A binder for this site on the tail terminator has to deal with acidic and aromatic side chains lying close together, many of them on loops. The carboxylates are costly to bury without a polar partner, while the rings beside them offer surface for nonpolar packing. The binder here is an antibody Fv. Every complex described is a model, and every outcome is predicted from those models rather than measured.

Target sequence: MFSTMHQIVAASRETNSTAPHWFNRSSMRFFNTELQPNIFPIGQRGAIFVTSDYNNDPEDLAYTLRYASRNEEGAFTVTTLDGFGDYESLEDAEDAASAYQRFYREVMNIRD

Starting Fv: VH: QITLKESGPTLVKPTQTLTLTCTFSGFVSDFGVPLDSWIRQPPGKALEWLASIDKKDKKYYNPSLKSRLTVTKDTSKNQVVLTMTNMDPVDTATYYCARREIGQRTYWGQGTLVTVSS VL: DIQMTQSPSSLSTSVGDRVTITCRASQDIYNALAWYQQKPGKAPKLLIYDASVLMSGVASRFSGSGSGTDFTFTISSLQPEDVATYFCQQQKNYPYTFGQGTKLEIK

Co-folded model of the target and the binder:
């Protein structure tokens, strides 16, 4: 189960010896101690989390929803749920993450 | 599944204003931040992104065309409208609308050919 | 604007062959790259997003790789139904620019 950022990073490093682009970008702030992102678990194998970046202006932060997941075979991936930098605020990104969490729980329950 | 359909004139004279409407039908998710876009493709050429509008009514325009483009959304009618002023024969293209939804699920209209000639 | 340079512009090869198409971005786009397939008279179909993630229902012979500025699209064993034009698109910054396309044909 993914409930902390450290668990997501650990899983990524198990499958890839190179730091992922969403982790070590100089413009990415998800390990900034002042702005710890919320983690939105999706069942036992997945979670949504938020990263931040800017588009050539450090004062114009944008936020990206990421989906970390491990398939039945144990392969780990991180994908972009909407678009890169689609959210203007952390609050908007977290609201969307909550909506996604509800959607995935409904779909998984229907299929299970 | 949602279906998108472009509607509007297929023939436009130079200098006229083109108005295209994208109508969405079928199931529409309330999750995430759907992004609606207009893209065109001149015959035999590459795709060119024109404009996008998101759930929060934020609008994005191709800078090379920004002075000529307006995108608006009417959620009560399930419509997205593109207006492009001062049409020229070089603007002849197939115009598509598209929606990106949850999980990168992407839906495109069938496209409408707009011919600009005198 | 981020320019996308796609190579080759056309390619003619045989059924069963490995196909490789490349895209180069004029600046770092991380992994924010999509690959589309377009058949004549049809809208583009999204095959791959985030450089390497296959859309549901897309055949496993399609793959993508790369990050930063250099990206590769591969068909491991060409099938007759794969005849189409293929486009990359960067999805990091507006305007979301496309490569000029690669027309794939069978000899």
């Amino acid at each position: 189960m993914f409930s902390t950022m450290h668990q997501i990073v650990a899983a990524s490093r198990e499958t890839n010896s190179t730091a992922p682009h969403w982790f070590n970008r100089s413009s990415m702030r998800f390990f900034n101690t002042e702005l710890q992102p919320n983690i939105f678990p999706i069942g036992q194998r997945g979670a949504i989390f938020v990263t931040s970046d800017y588009n050539n202006d450090p004062e114009d932060l944008a936020y990206t929803l990421r989906y970390a997941s491990r398939n039945e075979e144990g392969a780990f991936t991180v994908t972009t749920l909407d678009g890169f930098g689609d959210y203007e605020s952390l609050e908007d990104a977290e609201d969307a993450a909550s909506a996604y969490q509800r959607f995935y729980r409904e779909v998984m329950n229907i299929r299970d | 599944q949602i279906t998108l359909k472009e509607s509007g004139p297929t023939l436009v004279k130079p200098t006229q204003t083109l108005t295209l409407t994208c109508t969405f039908s079928g199931f529409v998710s309330d999750f995430g931040v759907p992004l609606d876009s207009w893209i065109r493709q001149p015959p035999g050429k590459a795709l060119e992104w024109l404009a996008s509008i998101d759930k929060k009514d934020k609008k994005y325009y191709n800078p090379s065309l920004k002075s000529r483009l307006t995108v608006t959304k009417d959620t009560s009618k399930n419509q997205v409208v593109l207006t492009m002023t001062n049409m020229d024969p070089v603007d002849t293209a197939t115009y598509y609308c598209a929606r990106r939804e949850i999980g990168q699920r992407t839906y495109w209209g069938q496209g409408t050919l707009v011919t600009v000639s005198s | 604007d981020i320019q996308m340079t796609q190579s080759p512009s056309s390619l003619s090869t045989s059924v069963g062959d490995r196909v490789t198409i490349t895209c180069r971005a004029s600046q770092d786009i991380y992994n924010a790259l999509a690959w589309y397939q377009q058949k004549p008279g049809k809208a583009p179909k999204l095959l791959i997003y985030d450089a390497s993630v296959l859309m549901s229902g897309v055949a496993s012979r399609f793959s993508g790789s790369g990050s930063g500025t250099d990206f590769t699209f591969t068909i491991s064993s060409l099938q007759p139904e794969d005849v189409a034009t293929y486009f990359c698109q960067q999805q990091k910054n507006y305007p979301y620019t496309f490569g000029q396309g690669t027309k794939l044909e069978i000899k």

Numbering runs sequentially along each chain, not by an antibody scheme. Binder residues carry VH or VL, and all others belong to the target.

At the start, VH F31 and VH I102 lie against the helix bearing Y100 and F103, and VH V33 rests on Y87. VH K56, VH K58 and VH R100 form salt bridges with D92, E88 and D86, respectively. VL covers H21, R25, D53, F84 and the strand at T79 and T80. Each step makes one change to the running best and is compared with it.

The first step, VL N31Y in CDR-L1, is expected to hurt. The asparagine sits against H21 and hydrogen bonds to it, whereas the tyrosine variant cannot be placed reliably. The ring may be too bulky here, and the starting design stands.

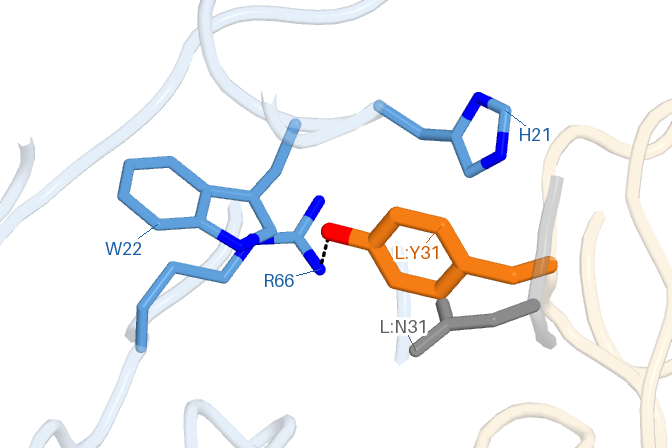
VL N31Y near target H21, W22 and R66, with the old side chain gray, the new one orange and target residues blue. The close-ups each come from a single predicted structure, whose polar contacts are dashed; some don't hold up in repeat predictions, and the text doesn't count them.

VL K92Y, in CDR-L3, comes out behind in the prediction. The lysine lies against F84. A ring might seem a natural partner for that phenylalanine, but the model settles on no dependable arrangement, so the contacts cannot tell us why it falls short.

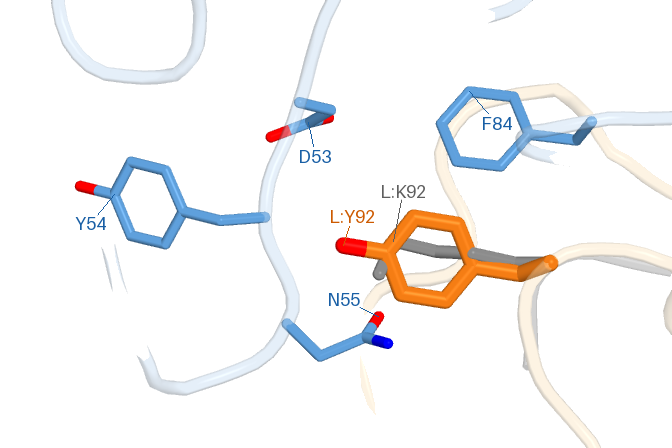
VL K92Y with target D53, Y54, N55 and F84.

In CDR-H3, VH I102P is superior by the score and becomes the running best. Isoleucine touches both Y100 and F103, and proline keeps only Y100. However, VH F31 now reaches Y100 and VH V33 meets D86. Proline probably restrains the loop in a shape that lets neighboring CDR-H1 sit closer.

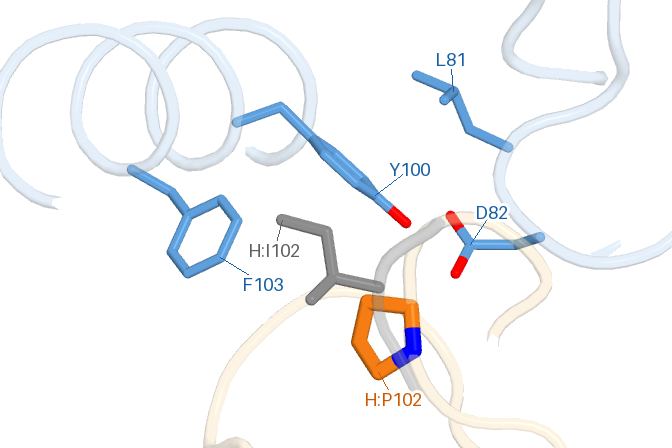
VH I102P with target L81, D82, Y100 and F103.

At the same position, VH P102D falls far behind in the prediction. Proline's packing against Y100 gives way to a complex with no trustworthy geometry. A plausible reading is that aspartate both frees the backbone and brings a negative charge near D82.

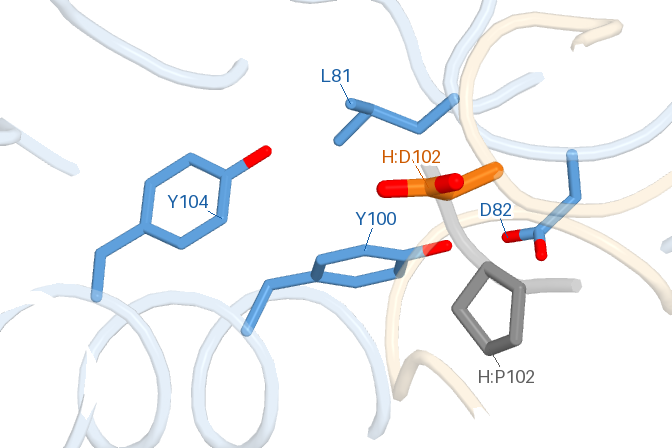
VH P102D laid onto the earlier design's pose, with target L81, D82, Y100 and Y104.

VH G32S in CDR-H1 is inferior by the score. Glycine only grazes D82, Y87 and Y100, and serine holds no lasting contact. The neighbors shift: VH F31 trades Y100 for R102, and VH V33 loses its backbone hydrogen bond to D82 and its packing with D86. Glycine seems to permit a loop conformation that serine disturbs, and it stays.

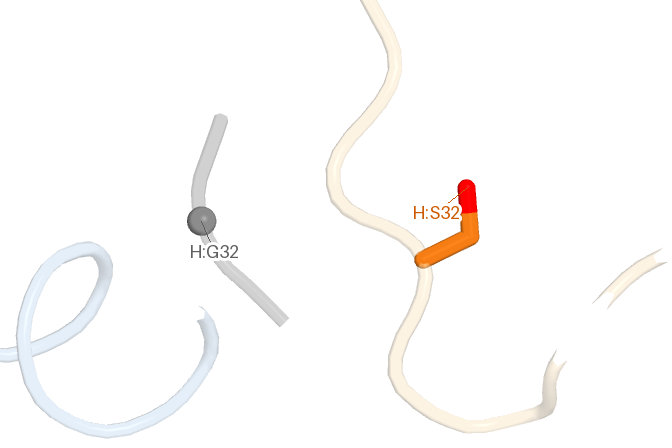
VH G32S, with the old binder laid onto the new pose and no target residue near enough to draw.

Enlarging a CDR-L1 ring with VL Y30W is expected to hurt. In the running best, tyrosine lies against H21 and F84; tryptophan keeps both and adds D53, so lost packing is not the explanation. The tyrosine hydrogen bonds to D53 in the starting model, which hints that its hydroxyl matters.

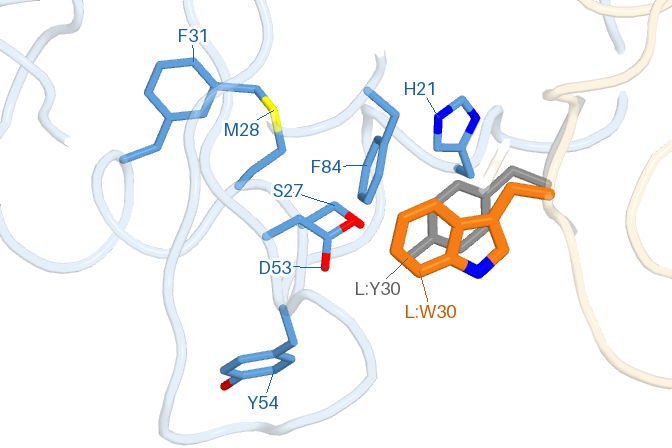
VL Y30W among target residues including H21, D53, Y54 and F84.

Back in CDR-H3, VH P102A comes out behind. Alanine touches Y100 just as proline does, so the contacts do not separate them. That fits the idea that proline contributes by restricting the backbone.

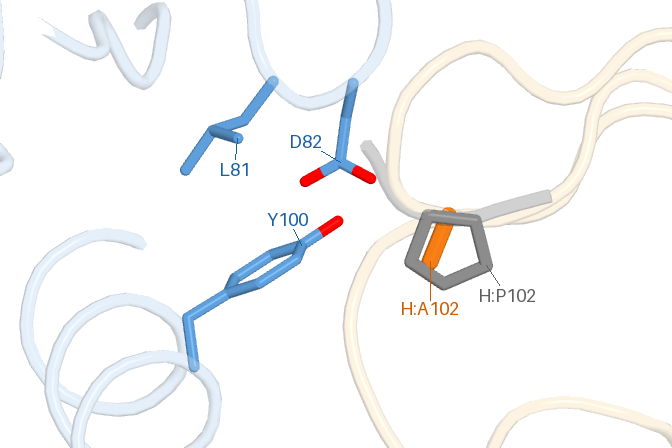
VH P102A with target L81, D82 and Y100.

VH F31Y in CDR-H1 leaves the prediction about level. Either ring rests on Y100 and F103, and the added hydroxyl finds no evident partner. The running best keeps phenylalanine.

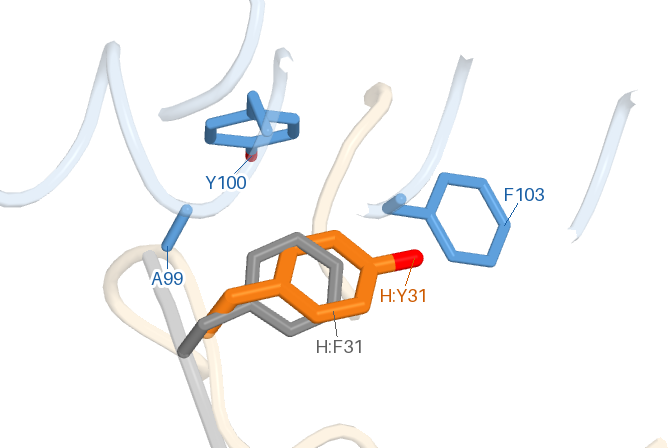
VH F31Y beside target A99, Y100 and F103.

With VL V53L in CDR-L2, the design is inferior by the score. Valine sits on T79, and leucine extends along the strand to T77 as well. The extra contact brings no reward, perhaps because the compact, branched valine fits this surface with less strain.

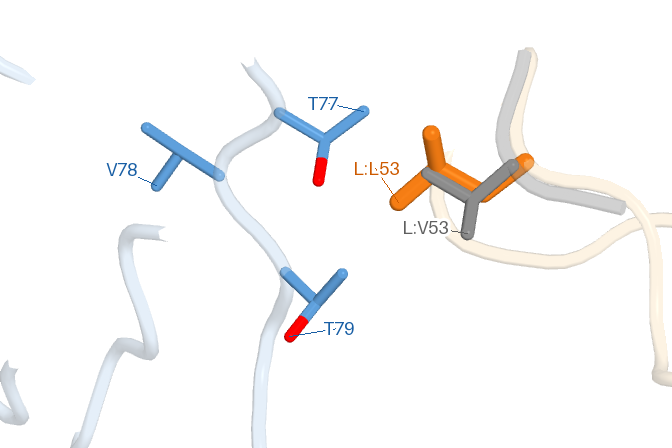
VL V53L beside target T77, V78 and T79.

VL K92T in CDR-L3 is expected to hurt. In the running best the lysine only brushes N55 and F84, while threonine packs against F84, so the contacts do not account for the loss. Since tyrosine also falls behind here, lysine's charge or flexibility may be useful against this acidic target.

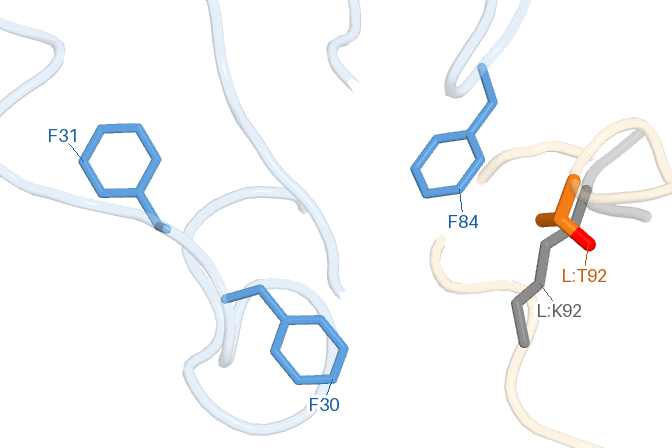
VL K92T with target F30, F31 and F84.

VL A32V, in CDR-L1, comes out ahead in the prediction and is carried forward. Alanine makes no consistent contact, but valine reaches F84. Its two extra methyl groups probably fill space beside a ring that VL Y30 already partly covers.

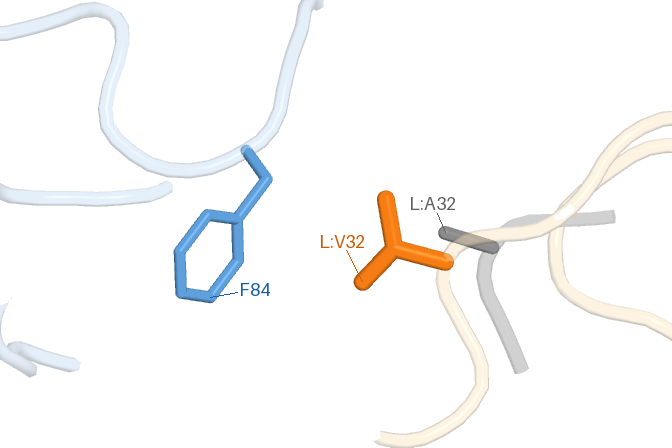
VL A32V beside target F84.

Shortening a CDR-L3 side chain with VL N93S makes little predicted difference. Asparagine rests against N56, and serine hardly reaches it. That contact appears to be worth little, and the change is not adopted.

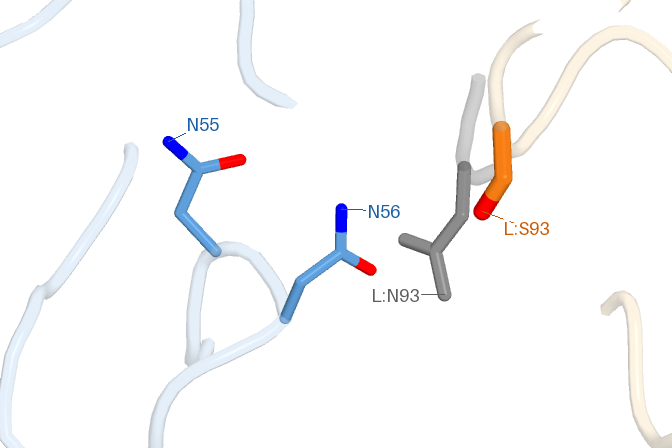
VL N93S with target N55 and N56.

VH P102R in CDR-H3 is inferior by the score. Arginine keeps Y100 and adds F103, and VH K58 gains packing with E88, but VH V33 loses its backbone hydrogen bond to D82. As with isoleucine, reaching F103 apparently does not make up for the loop shape that proline provides.

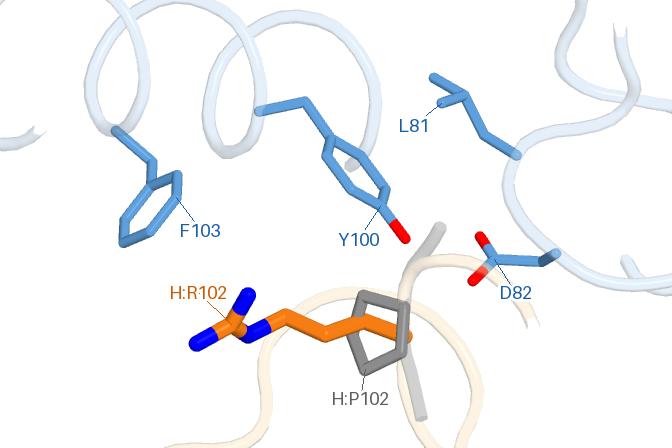
VH P102R with target L81, D82, Y100 and F103.

In CDR-H1, VH V33N is expected to help, and it joins the running best. Valine lies against D82, D86 and Y87, with a backbone hydrogen bond to D82. Asparagine gives up the Y87 packing but keeps the rest, adding a hydrogen bond to D86 and another from its backbone to Y87. A polar donor likely suits these carboxylates better than a hydrocarbon does.

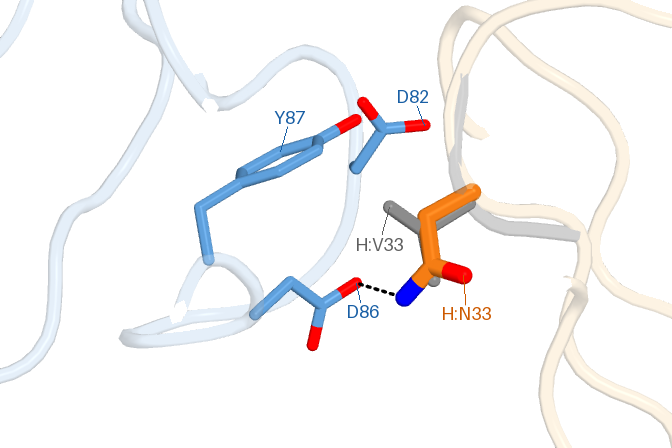
VH V33N with target D82, D86 and Y87.

VL N93T in CDR-L3 comes out about even. Here the asparagine both touches and hydrogen bonds to N56, while threonine has no persistent partner. Together with the serine result, this suggests a tolerant position. Asparagine remains.

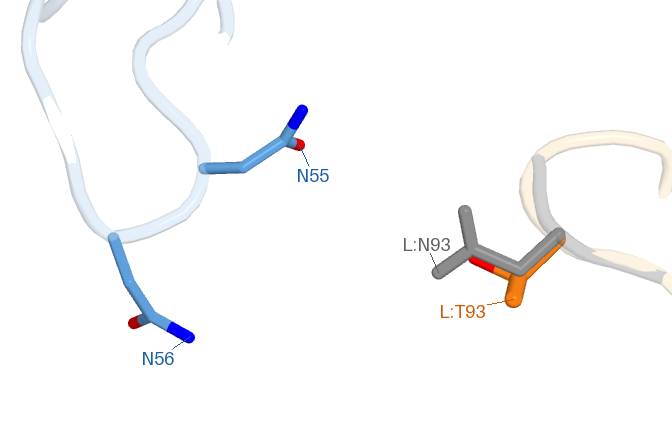
VL N93T with target N55 and N56.

The prediction is essentially unchanged by VH N33S in CDR-H1. Serine preserves the backbone hydrogen bonds to D82 and Y87 and the bond to D86, and it packs against all three. It is not adopted, but it supports the inference that a small hydrogen bond donor is what counts here.

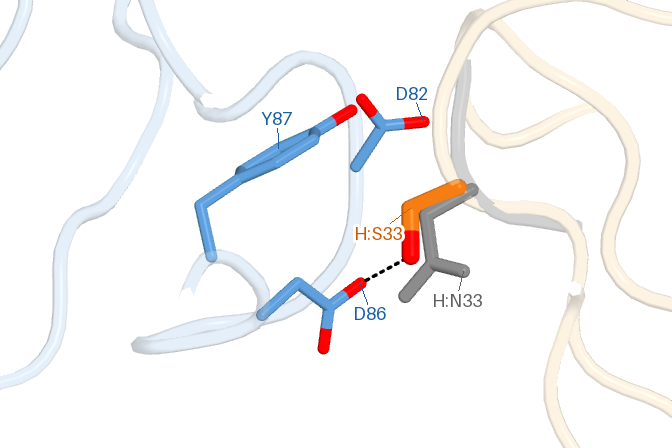
VH N33S with target D82, D86 and Y87.

VH R100A, in CDR-H3, is far inferior by the score. Arginine lies against D82 and forms a salt bridge with D86, and alanine does neither. VH N33 also loses its hold on D82. It gains a hydrogen bond to the D86 backbone, and VH K58 gains packing with E88, but these do not compensate. The arginine probably both offsets the acidic loop's charge and organizes the contacts around it.

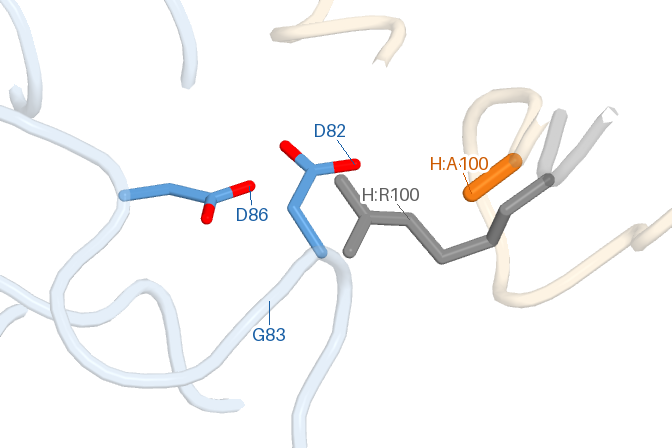
VH R100A with target D82, G83 and D86.

The framework change VL Y49T is expected neither to help nor to hurt. Tyrosine's contact with T79 disappears, and VH Q104 loses its hydrogen bond to the D82 backbone. Meanwhile VH Q104 settles against T80 and VH F31 against A99, so gains and losses may cancel. Tyrosine is retained.

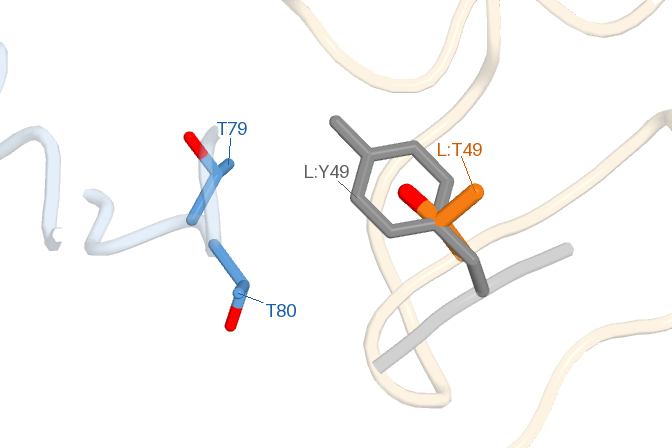
VL Y49T beside target T79 and T80.

The best design overall carries VH I102P, VL A32V and VH V33N. It comes out far ahead of the start in the prediction, and its interface is modeled with confidence.

Final Fv: VH: QITLKESGPTLVKPTQTLTLTCTFSGFVSDFGNPLDSWIRQPPGKALEWLASIDKKDKKYYNPSLKSRLTVTKDTSKNQVVLTMTNMDPVDTATYYCARREPGQRTYWGQGTLVTVSS VL: DIQMTQSPSSLSTSVGDRVTITCRASQDIYNVLAWYQQKPGKAPKLLIYDASVLMSGVASRFSGSGSGTDFTFTISSLQPEDVATYFCQQQKNYPYTFGQGTKLEIK

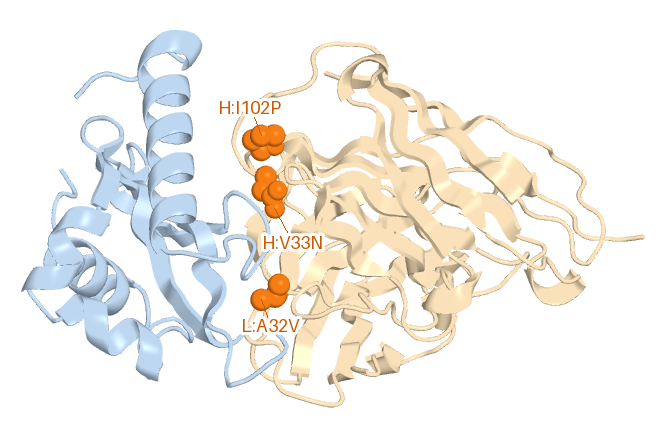
The whole final complex, with the target pale blue, the binder pale orange and side chains that differ from the start as orange spheres.

The predictions favor a binder that meets the acidic loop at D82 and D86 with arginine at VH 100 and a small donor, asparagine or serine, at VH 33. Glycine at VH 32 and proline at VH 102 are preferred, apparently for loop shape, and either phenylalanine or tyrosine at VH 31 covers Y100 and F103. The final model also has VH K56 and VH K58 paired with D92 and E88, and hydrogen bonds from VH G103, VH Q104 and VL D50 to the stretch from T80 to D82, though no step tests those positions.

Around H21 and F84, the predictions favor tyrosine at VL 30, asparagine at VL 31, valine at VL 32 and lysine at VL 92, with a compact valine at VL 53 against T79. VL 49 and VL 93 tolerate the small polar replacements tried. The largest predicted penalties come from removing the VH 100 arginine and placing aspartate at VH 102. Extra bulk at VL 30, VL 31 or VL 53 is also best avoided, even where it touches more of the target.